The target is a PqqD family protein from Nocardioides, and the sequence used may represent just one domain of it. Its site is largely helical, with a strand alongside, and mixes nonpolar side chains with acidic ones.

Target sequence: MTALARRTSVLHVGDAARVVLLDLDDAAHPPRILTGPAAEIWAAVDGRRSLADVTQEVAEAFGAPVDEVADDVSAFVATLLREGLLQEVA

The binder was a 114-residue nanobody, numbered sequentially here rather than by an antibody scheme.

Starting design: QVQLVESGGGLVQVGGSLRLSCVVSGSYFRLFTIGWYRQAPGKRREMVADIEARGNANYAGSVKGRFTISRDNAKKTSYLQMNNVKPEDTGVYYCRLEVLYAYWGQGTQVTVSS

In silico complex, binder last:
Amino acid sequence: MTALARRTSVLHVGDAARVVLLDLDDAAHPPRILTGPAAEIWAAVDGRRSLADVTQEVAEAFGAPVDEVADDVSAFVATLLREGLLQEVA
Amino acid sequence: QVQLVESGGGLVQVGGSLRLSCVVSGSYFRLFTIGWYRQAPGKRREMVADIEARGNANYAGSVKGRFTISRDNAKKTSYLQMNNVKPEDTGVYYCRLEVLYAYWGQGTQVTVSS
């Protein structure tokens, strides 16, 4: 089972309503600002949850069926992985 | 990998009505805020309306009471119903989806004629 973690090089300031990310390994990139559901997804990644677990947490927090949000969560997590803001861990 | 396509623009008489559509293809829609912006010649792009995933809508003061934004999650589409249009409503209307980055459509021209 693959878990998702925030990369340690990424500073984050804020909460589940709004979080600002700054990647110290790519400091020339402007800070990223996550709000609403994006911030909820970031908050749900704790180093122990799989994509399925994160999706369930977001669905519960959002008050929507899992199947209605799964594609959005999966796509957003994939973007965060591609951007080097998250990493997969065993 | 997200594309937004606006449609429904055109020529409309002062006081008339027009309905714009924005179809989102690709990954995102259900969780994220979708909105409409417009740009008149020589002016900055300005917010017109947006609608959050839970259905809360926000409007610029200049259009409140005349325009209605809605979303259809099954069709991954946002609608902007423009009623009682004024010459000031003339411009290019852009659809915007806010995720990690803002995704924009190519725009649809609305021209209000007297």
């Amino acid at each position: 089972m693959t878990a998702l973690a925030r990369r340690t090089s990424v500073l984050h300031v804020g909460d589940a309503a709004r979080v600002v990310l700054l990647d110290l390994d790519d400091a020339a990139h402007p800070p990223r600002i996550l709000t609403g559901p994006a911030a909820e997804i970031w908050a749900a990644v704790d180093g122990r949850r799989s994509l399925a677990d994160v999706t369930q947490e977001v669905a519960e927090a959002f008050g929507a069926p899992v199947d209605e949000v799964a594609d959005d969560v999966s796509a957003f997590v994939a973007t965060l992985l591609r951007e080097g803001l998250l990493q997969e861990v065993a | 990998q997200v594309q937004l396509v606006e449609s429904g623009g055109g020529l409309v008489q002062v006081g008339g009505s027009l309905r714009l559509s924005c179809v989102v293809s690709g990954s995102y829609f259900r969780l994220f805020t979708i909105g409409w912006y417009r740009q008149a010649p020589g002016k900055r792009r300005e917010m017109v309306a947006d609608i959050e995933a839970r259905g809360n809508a926000n409007y610029a003061g200049s259009v409140k009471g005349r325009f209605t934004i809605s979303r259809d999650n099954a069709k991954k589409t946002s609608y902007l119903q423009m009623n009682n249009v004024k010459p000031e409503d003339t411009g290019v209307y852009y659809c915007r989806l806010e995720v990690l980055y803002a995704y924009w459509g190519q725009g649809t021209q609305v021209t209000v004629s007297s």

All structures and binding outcomes were computed, not measured. In the starting model, the nanobody's CDR1 lay against the target's Pro37, Phe62 and Glu68 to Thr79 stretch. CDR2 reached target Ala61 and Phe62, while CDR3 met target Arg32, Phe76 and Glu83. Every substitution below was made in the binder, on the best design so far.

## Variant 1

V99I was predicted to weaken binding. Like valine, the CDR3 isoleucine rested against target Phe76, but binder Ala53 and Tyr101 lost their packing against target Phe62 and Glu83. The extra carbon may have shifted the fit without reaching anything new.

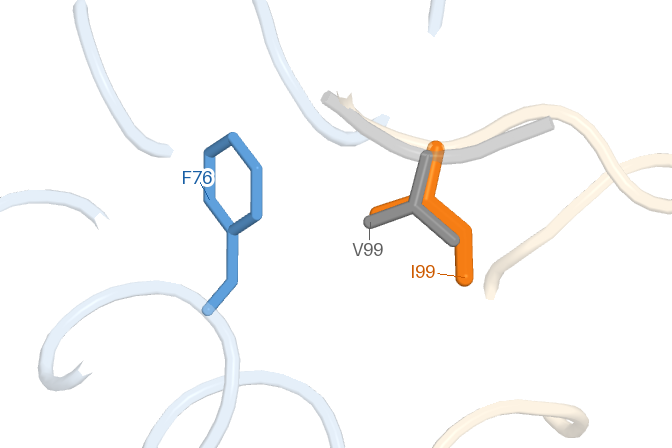
V99I beside target Phe76, with the old side chain in gray, the new one in orange and the target in blue. Only one of the repeated predictions is pictured each time, with dashes for its possible hydrogen bonds; a bond that most other predictions lack is treated as absent in the text.

## Variant 2

S27A+Y28N+F32S was predicted to bind far worse, and no reliable complex emerged. Binder Tyr28 had covered target Ala75 and Phe76, and binder Phe32 had met target Pro37 and Asp72. Replacing both rings with small polar groups probably removed much buried surface.

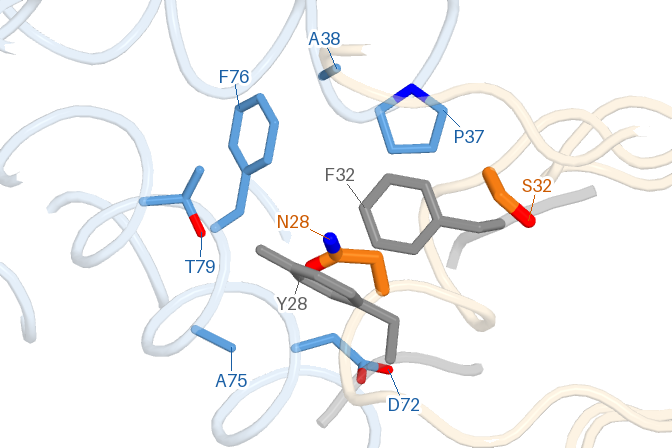
Y28N and F32S with target Pro37, Asp72, Ala75 and Phe76.

## Variant 3

With L31M+L100F+Y101G, predicted binding was essentially unchanged. Binder Met31 traded target Val58 for Val73, and binder Phe100 extended its reach to target Leu34, Thr79, Leu80 and Leu85. Glycine, however, gave up the tyrosine's hydrogen bond and packing with target Glu83. Gains and losses may have cancelled, and none was kept.

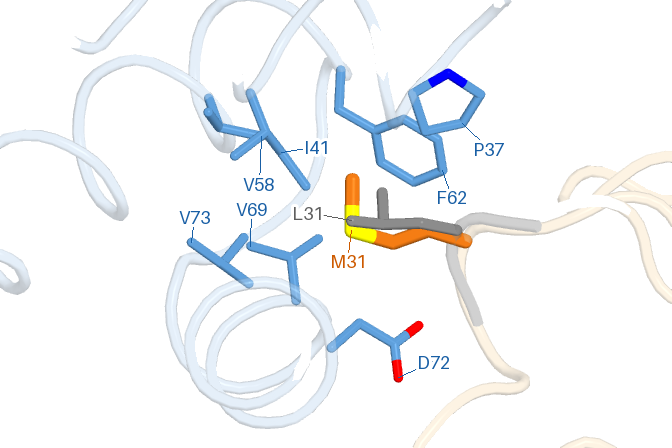
L31M among target Pro37, Val58, Phe62, Val69 and Val73.

## Variant 4

R54T was predicted to be harmless but brought no gain, so arginine stayed. The shorter CDR2 threonine lost a hydrogen bond to the target's Ala61 backbone and contact with its Phe62, while binder Leu100 picked up target Glu83. The arginine appeared dispensable in this design.

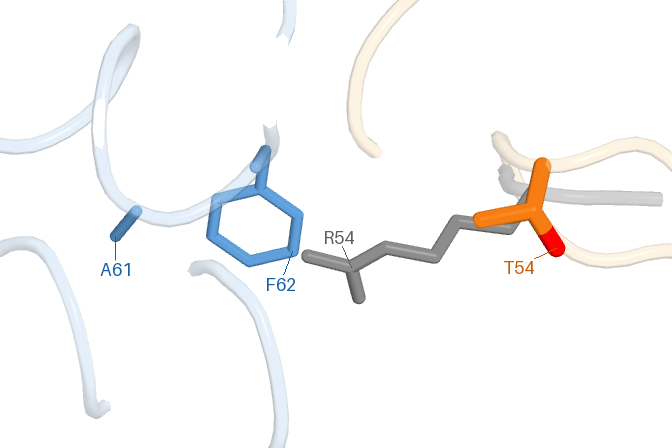
R54T near target Ala61 and Phe62.

## Variant 5

S27M was predicted to strengthen binding and was carried forward. Serine had only grazed the target, whereas methionine settled against target Ala75, plausibly burying more nonpolar surface. Elsewhere, binder Arg54 gained a salt bridge to target Glu40, and binder Tyr28 lost one backbone hydrogen bond.

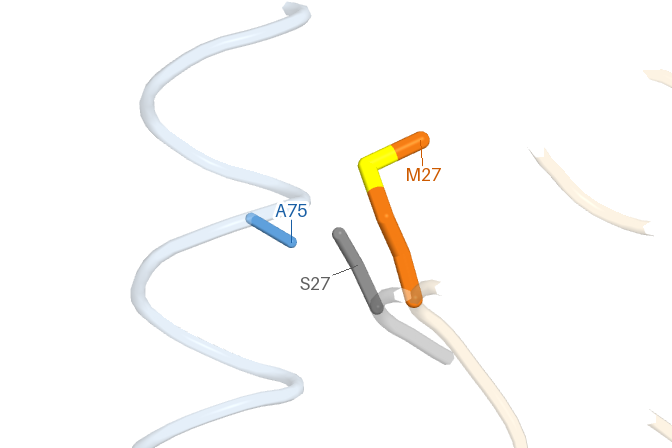
S27M beside target Ala75.

## Variant 6

Y28H+R54W+Y101K sharply reduced predicted binding, leaving the binder's placement uncertain. The replaced side chains had hydrogen-bonded to the target at Ala75, Thr79, Ala61 and Glu83, and had formed the Glu40 salt bridge. No single substitution could be blamed.

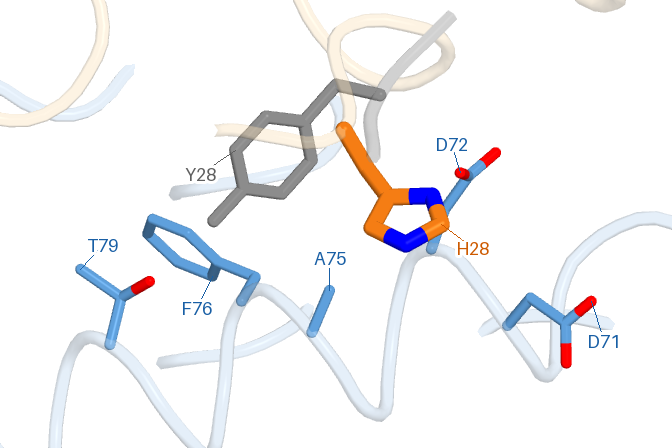
Y28H near target Ala75, Phe76 and Thr79.

## Variant 7

F29Y+L31G+L100Y was predicted to be very harmful and gave no dependable model. Binder Leu31 had nestled among target Pro37, Phe62, Val69 and Asp72. Glycine would leave that space empty and loosen the loop, a plausible cause, though the two new tyrosines may have contributed.

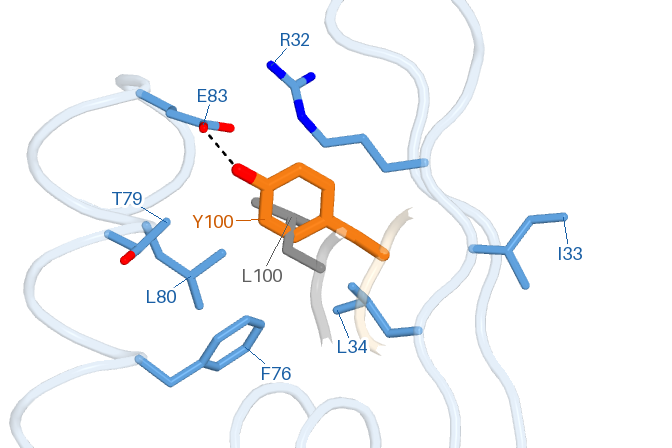
L100Y with target Arg32, Leu34, Phe76 and Glu83.

## Variant 8

For Y28K+F32L+L100F, predicted binding fell steeply and the complex could not be modelled with confidence. Phe100 had been accommodated in variant 3, so suspicion fell on the loss of the two CDR1 rings, both of which had touched target Phe76.

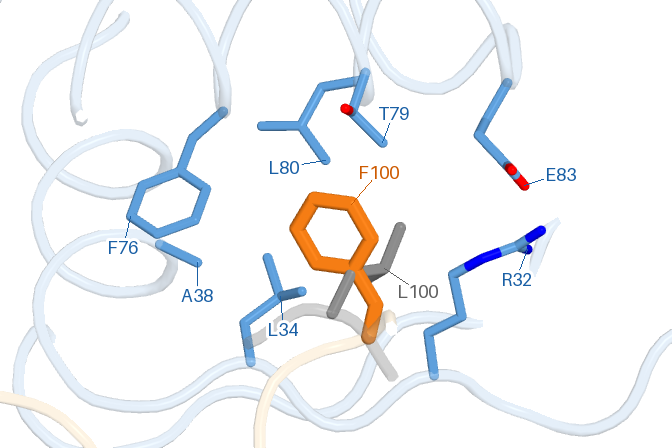
L100F near target Arg32, Leu34, Phe76 and Leu80.

## Variant 9

Y28F+F32W+A102D improved predicted binding and became the best design so far. Binder Phe28 still covered target Ala75 and Phe76, without the tyrosine's hydrogen bonds. The larger binder Trp32 touched target Pro37, Ala38, Ile41 and Phe76 and hydrogen-bonded to Asp72. Position 102 had no stable contact before or after, and the Glu40 salt bridge disappeared. Fuller packing by tryptophan was a likely explanation, but it was not tested alone.

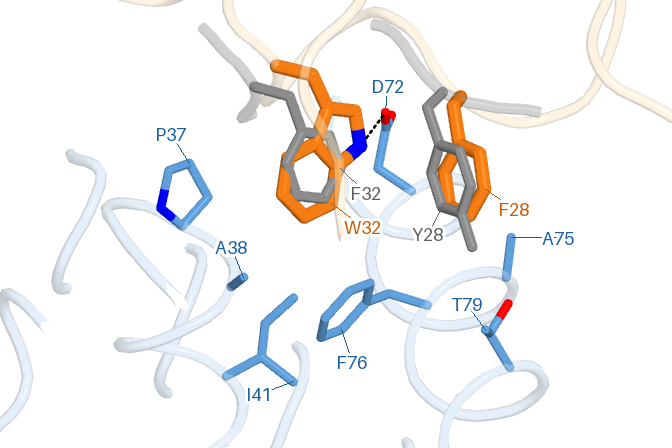
F32W and Y28F with target Pro37, Ala38, Ile41, Asp72 and Phe76.

## Variant 10

M27S+L31M+T33P was predicted to bind better, and all three substitutions were kept. The restored serine hydrogen-bonded to target Asp71. Binder Met31 retained leucine's contacts, added target Val73 and made a backbone hydrogen bond to target Asp72, although binder Trp32 let go of target Ile41 and Asp72. Like threonine before it, binder Pro33 made no lasting contact, but it may have stiffened the loop. The credit could not be divided.

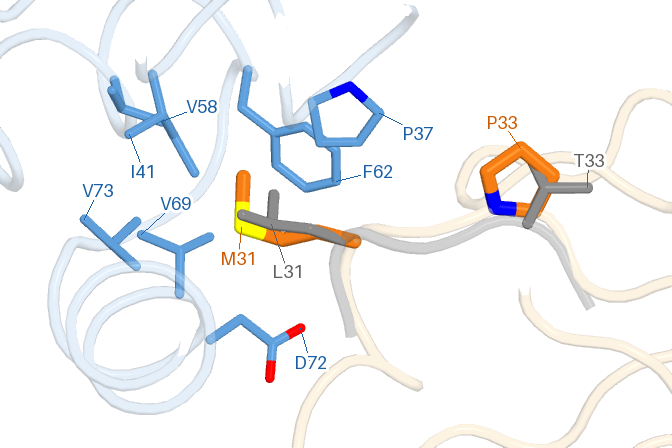
L31M and T33P with target Pro37, Phe62, Val69, Asp72 and Val73.

## Variant 11

R30W+R54M+L100V was predicted to weaken binding greatly, with no trustworthy arrangement of the two proteins. Binder Arg30 had formed a salt bridge with target Glu68, which tryptophan cannot replace. The other substitutions removed a hydrogen bond donor to the target's Phe62 backbone and shortened a side chain that had reached target Arg32, Thr79 and Glu83.

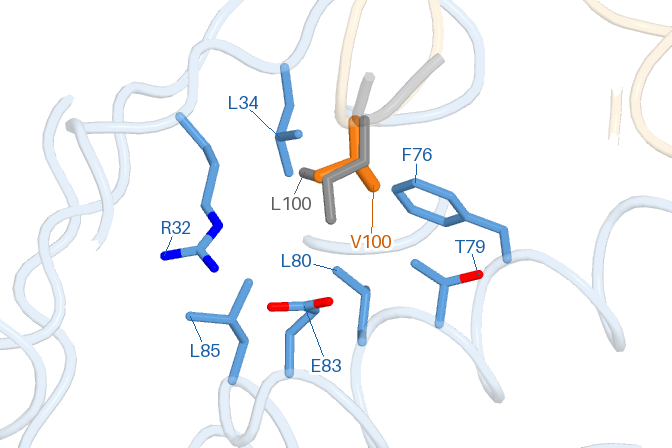
L100V near target Arg32, Thr79 and Glu83.

## Variant 12

F28I alone made predicted binding much worse. Isoleucine only brushed the target, losing the ring's contact with target Ala75 and Phe76 and the backbone hydrogen bond to target Asp72. Hydrophobicity was evidently not enough: this helix surface seemed to need a broad, flat ring.

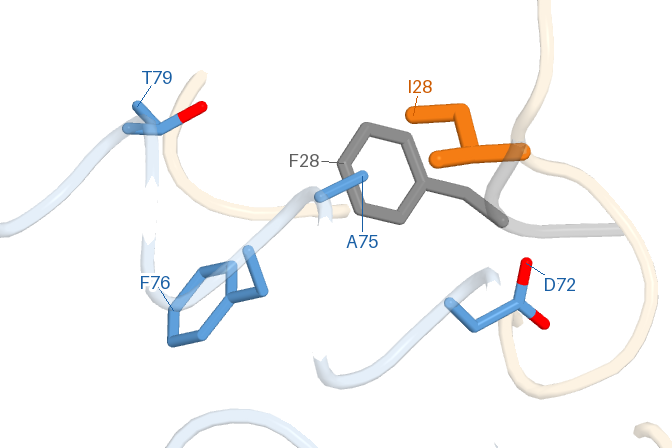
F28I beside target Asp72, Ala75 and Phe76.

## Variant 13

W32A was predicted to be severely harmful, and no convincing complex remained. A methyl group cannot span target Pro37, Ala38 and Phe76 as tryptophan had, which suggests that this bulky side chain was an anchor.

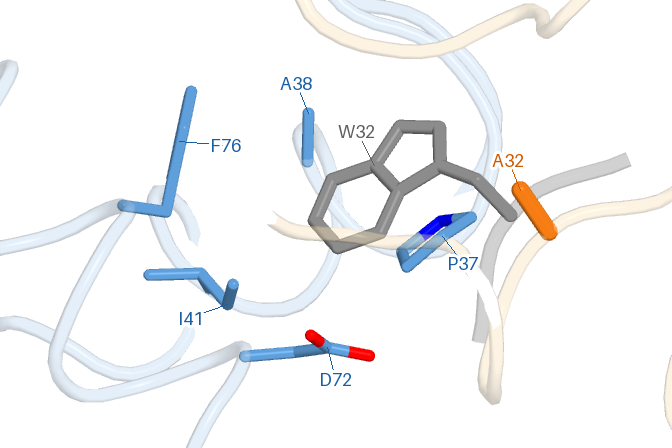
W32A with target Pro37, Ala38 and Phe76.

## Variant 14

P33F+V99Y+Y101V was predicted to bind far worse and yielded no reliable structure. Tyrosine may have crowded target Phe76, in keeping with the setback from isoleucine at binder position 99. But the variant also gave up the proline and the hydrogen bond to target Glu83, so the cause stayed open.

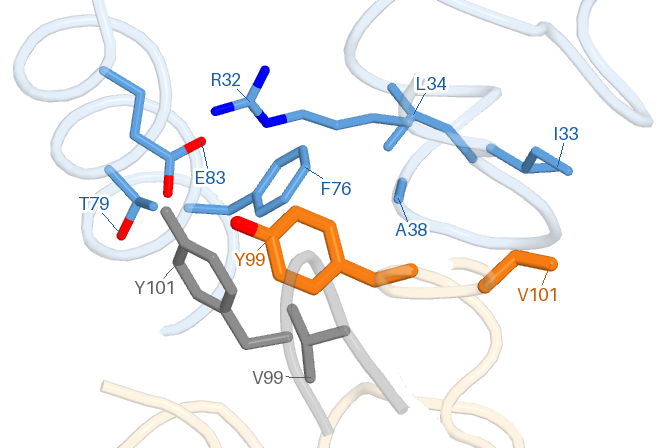
V99Y and Y101V near target Arg32, Phe76 and Glu83.

## Variant 15

Predicted binding was greatly reduced by F28K+R54Q+L100K, and the binder found no well-defined position. Lysines replaced the ring on target Ala75 and Phe76 and the leucine beside target Arg32. Charge probably suited neither spot, and variant 12 suggested that losing the ring could have been enough.

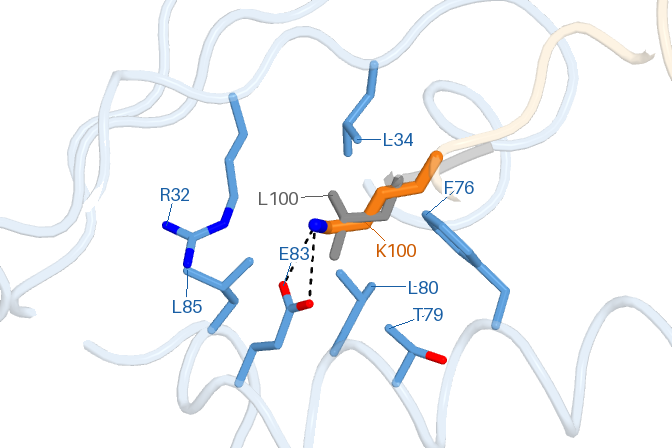
L100K with target Arg32, Leu34, Thr79 and Glu83.

## Variant 16

S27T+R54I+L100I was predicted to weaken binding substantially. Binder Thr27 lost the hydrogen bond to target Asp71, and binder Ile54 lost the one to the target's Phe62 backbone. Binder Ile100 touched target Leu34 instead of Arg32, Thr79 and Glu83. All three new side chains branch next to the backbone, which may have hindered their fit.

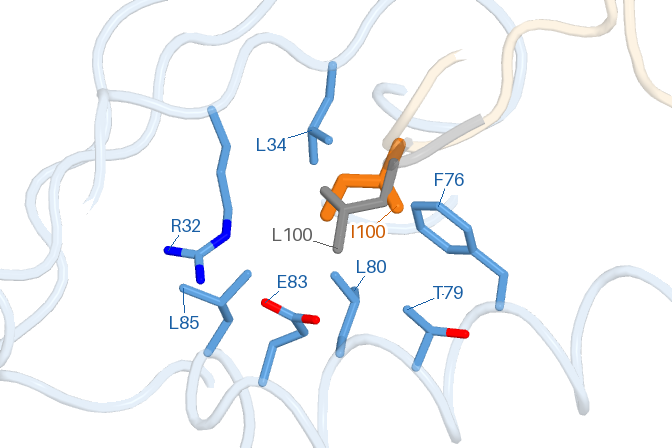
L100I near target Arg32, Leu34, Thr79 and Glu83.

## Variant 17

F29Y+A53G+Y101F was predicted to bind worse. Either ring at binder position 29 only skimmed target Asp72. Glycine gave up most of alanine's contact with target Phe62, and binder Phe101 lay against target Glu83 with no hydroxyl to bond to it. These losses apparently outweighed new contacts elsewhere, including the returning Glu40 salt bridge.

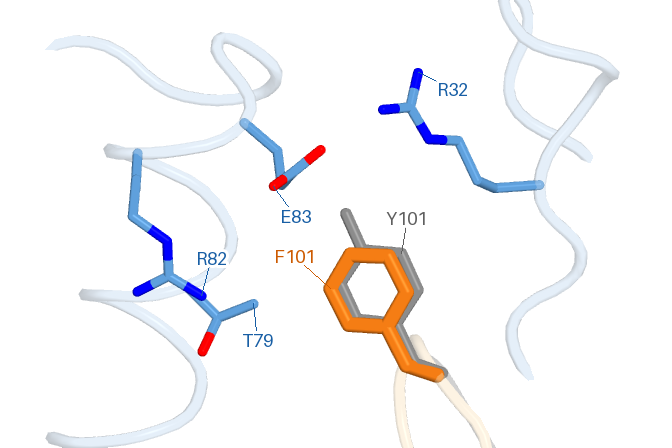
Y101F with target Arg32, Thr79, Arg82 and Glu83.

## Variant 18

F28L+A53G+L100F caused a large drop in predicted binding. Binder Phe100 again spread widely, adding target Leu34, Phe76, Leu80 and Leu85. However, binder Leu28 touched only target Asp72, leaving Ala75 and Phe76, and binder Gly53 hardly reached target Phe62. The broader CDR3 contact did not compensate.

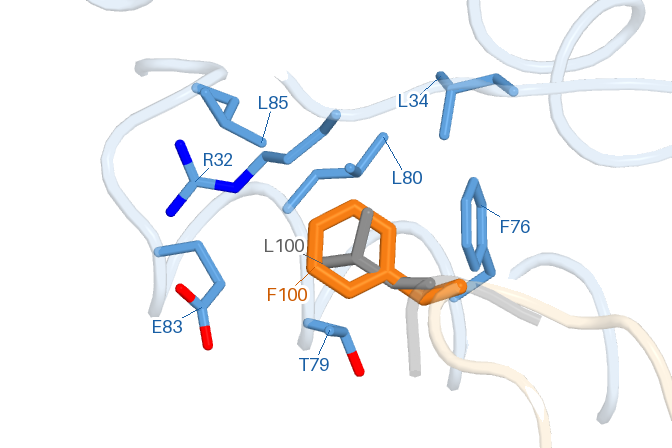
L100F among target Arg32, Leu34, Phe76, Leu80 and Leu85.

## The resulting design

Variant 10 was the best overall, with a confidently modelled interface and far better predicted binding than the start. Its net changes were Y28F+L31M+F32W+T33P+A102D.

Final sequence: QVQLVESGGGLVQVGGSLRLSCVVSGSFFRMWPIGWYRQAPGKRREMVADIEARGNANYAGSVKGRFTISRDNAKKTSYLQMNNVKPEDTGVYYCRLEVLYDYWGQGTQVTVSS

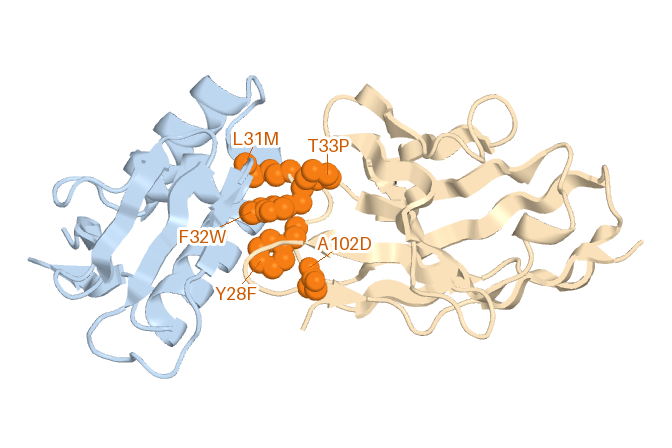
The whole final complex, with the target in pale blue, the binder in pale orange and side chains that differ from the start as orange spheres.

## What the target favors

The predictions favor an interface led by CDR1. The clearest needs are a phenylalanine or tyrosine ring at binder position 28, over target Ala75 and Phe76, and a large aromatic at 32, against target Pro37, Ala38 and Phe76. Methionine or leucine at 31 suits the hollow between target Pro37, Phe62 and Val69. Target Asp72 accepts hydrogen bonds from the loop's backbone, while binder Arg30 pairs with target Glu68. Position 27 can use either serine's hydrogen bond or methionine's packing.

Outside CDR1, the models favor valine over isoleucine at binder position 99. Less firmly, they favor alanine at 53 against target Phe62, leucine or possibly phenylalanine at 100, and tyrosine at 101 to bond with target Glu83. The changes to avoid most are shrinking position 32 and replacing the ring at 28 with an aliphatic or charged side chain, since added contacts elsewhere never made up for those losses in predicted binding.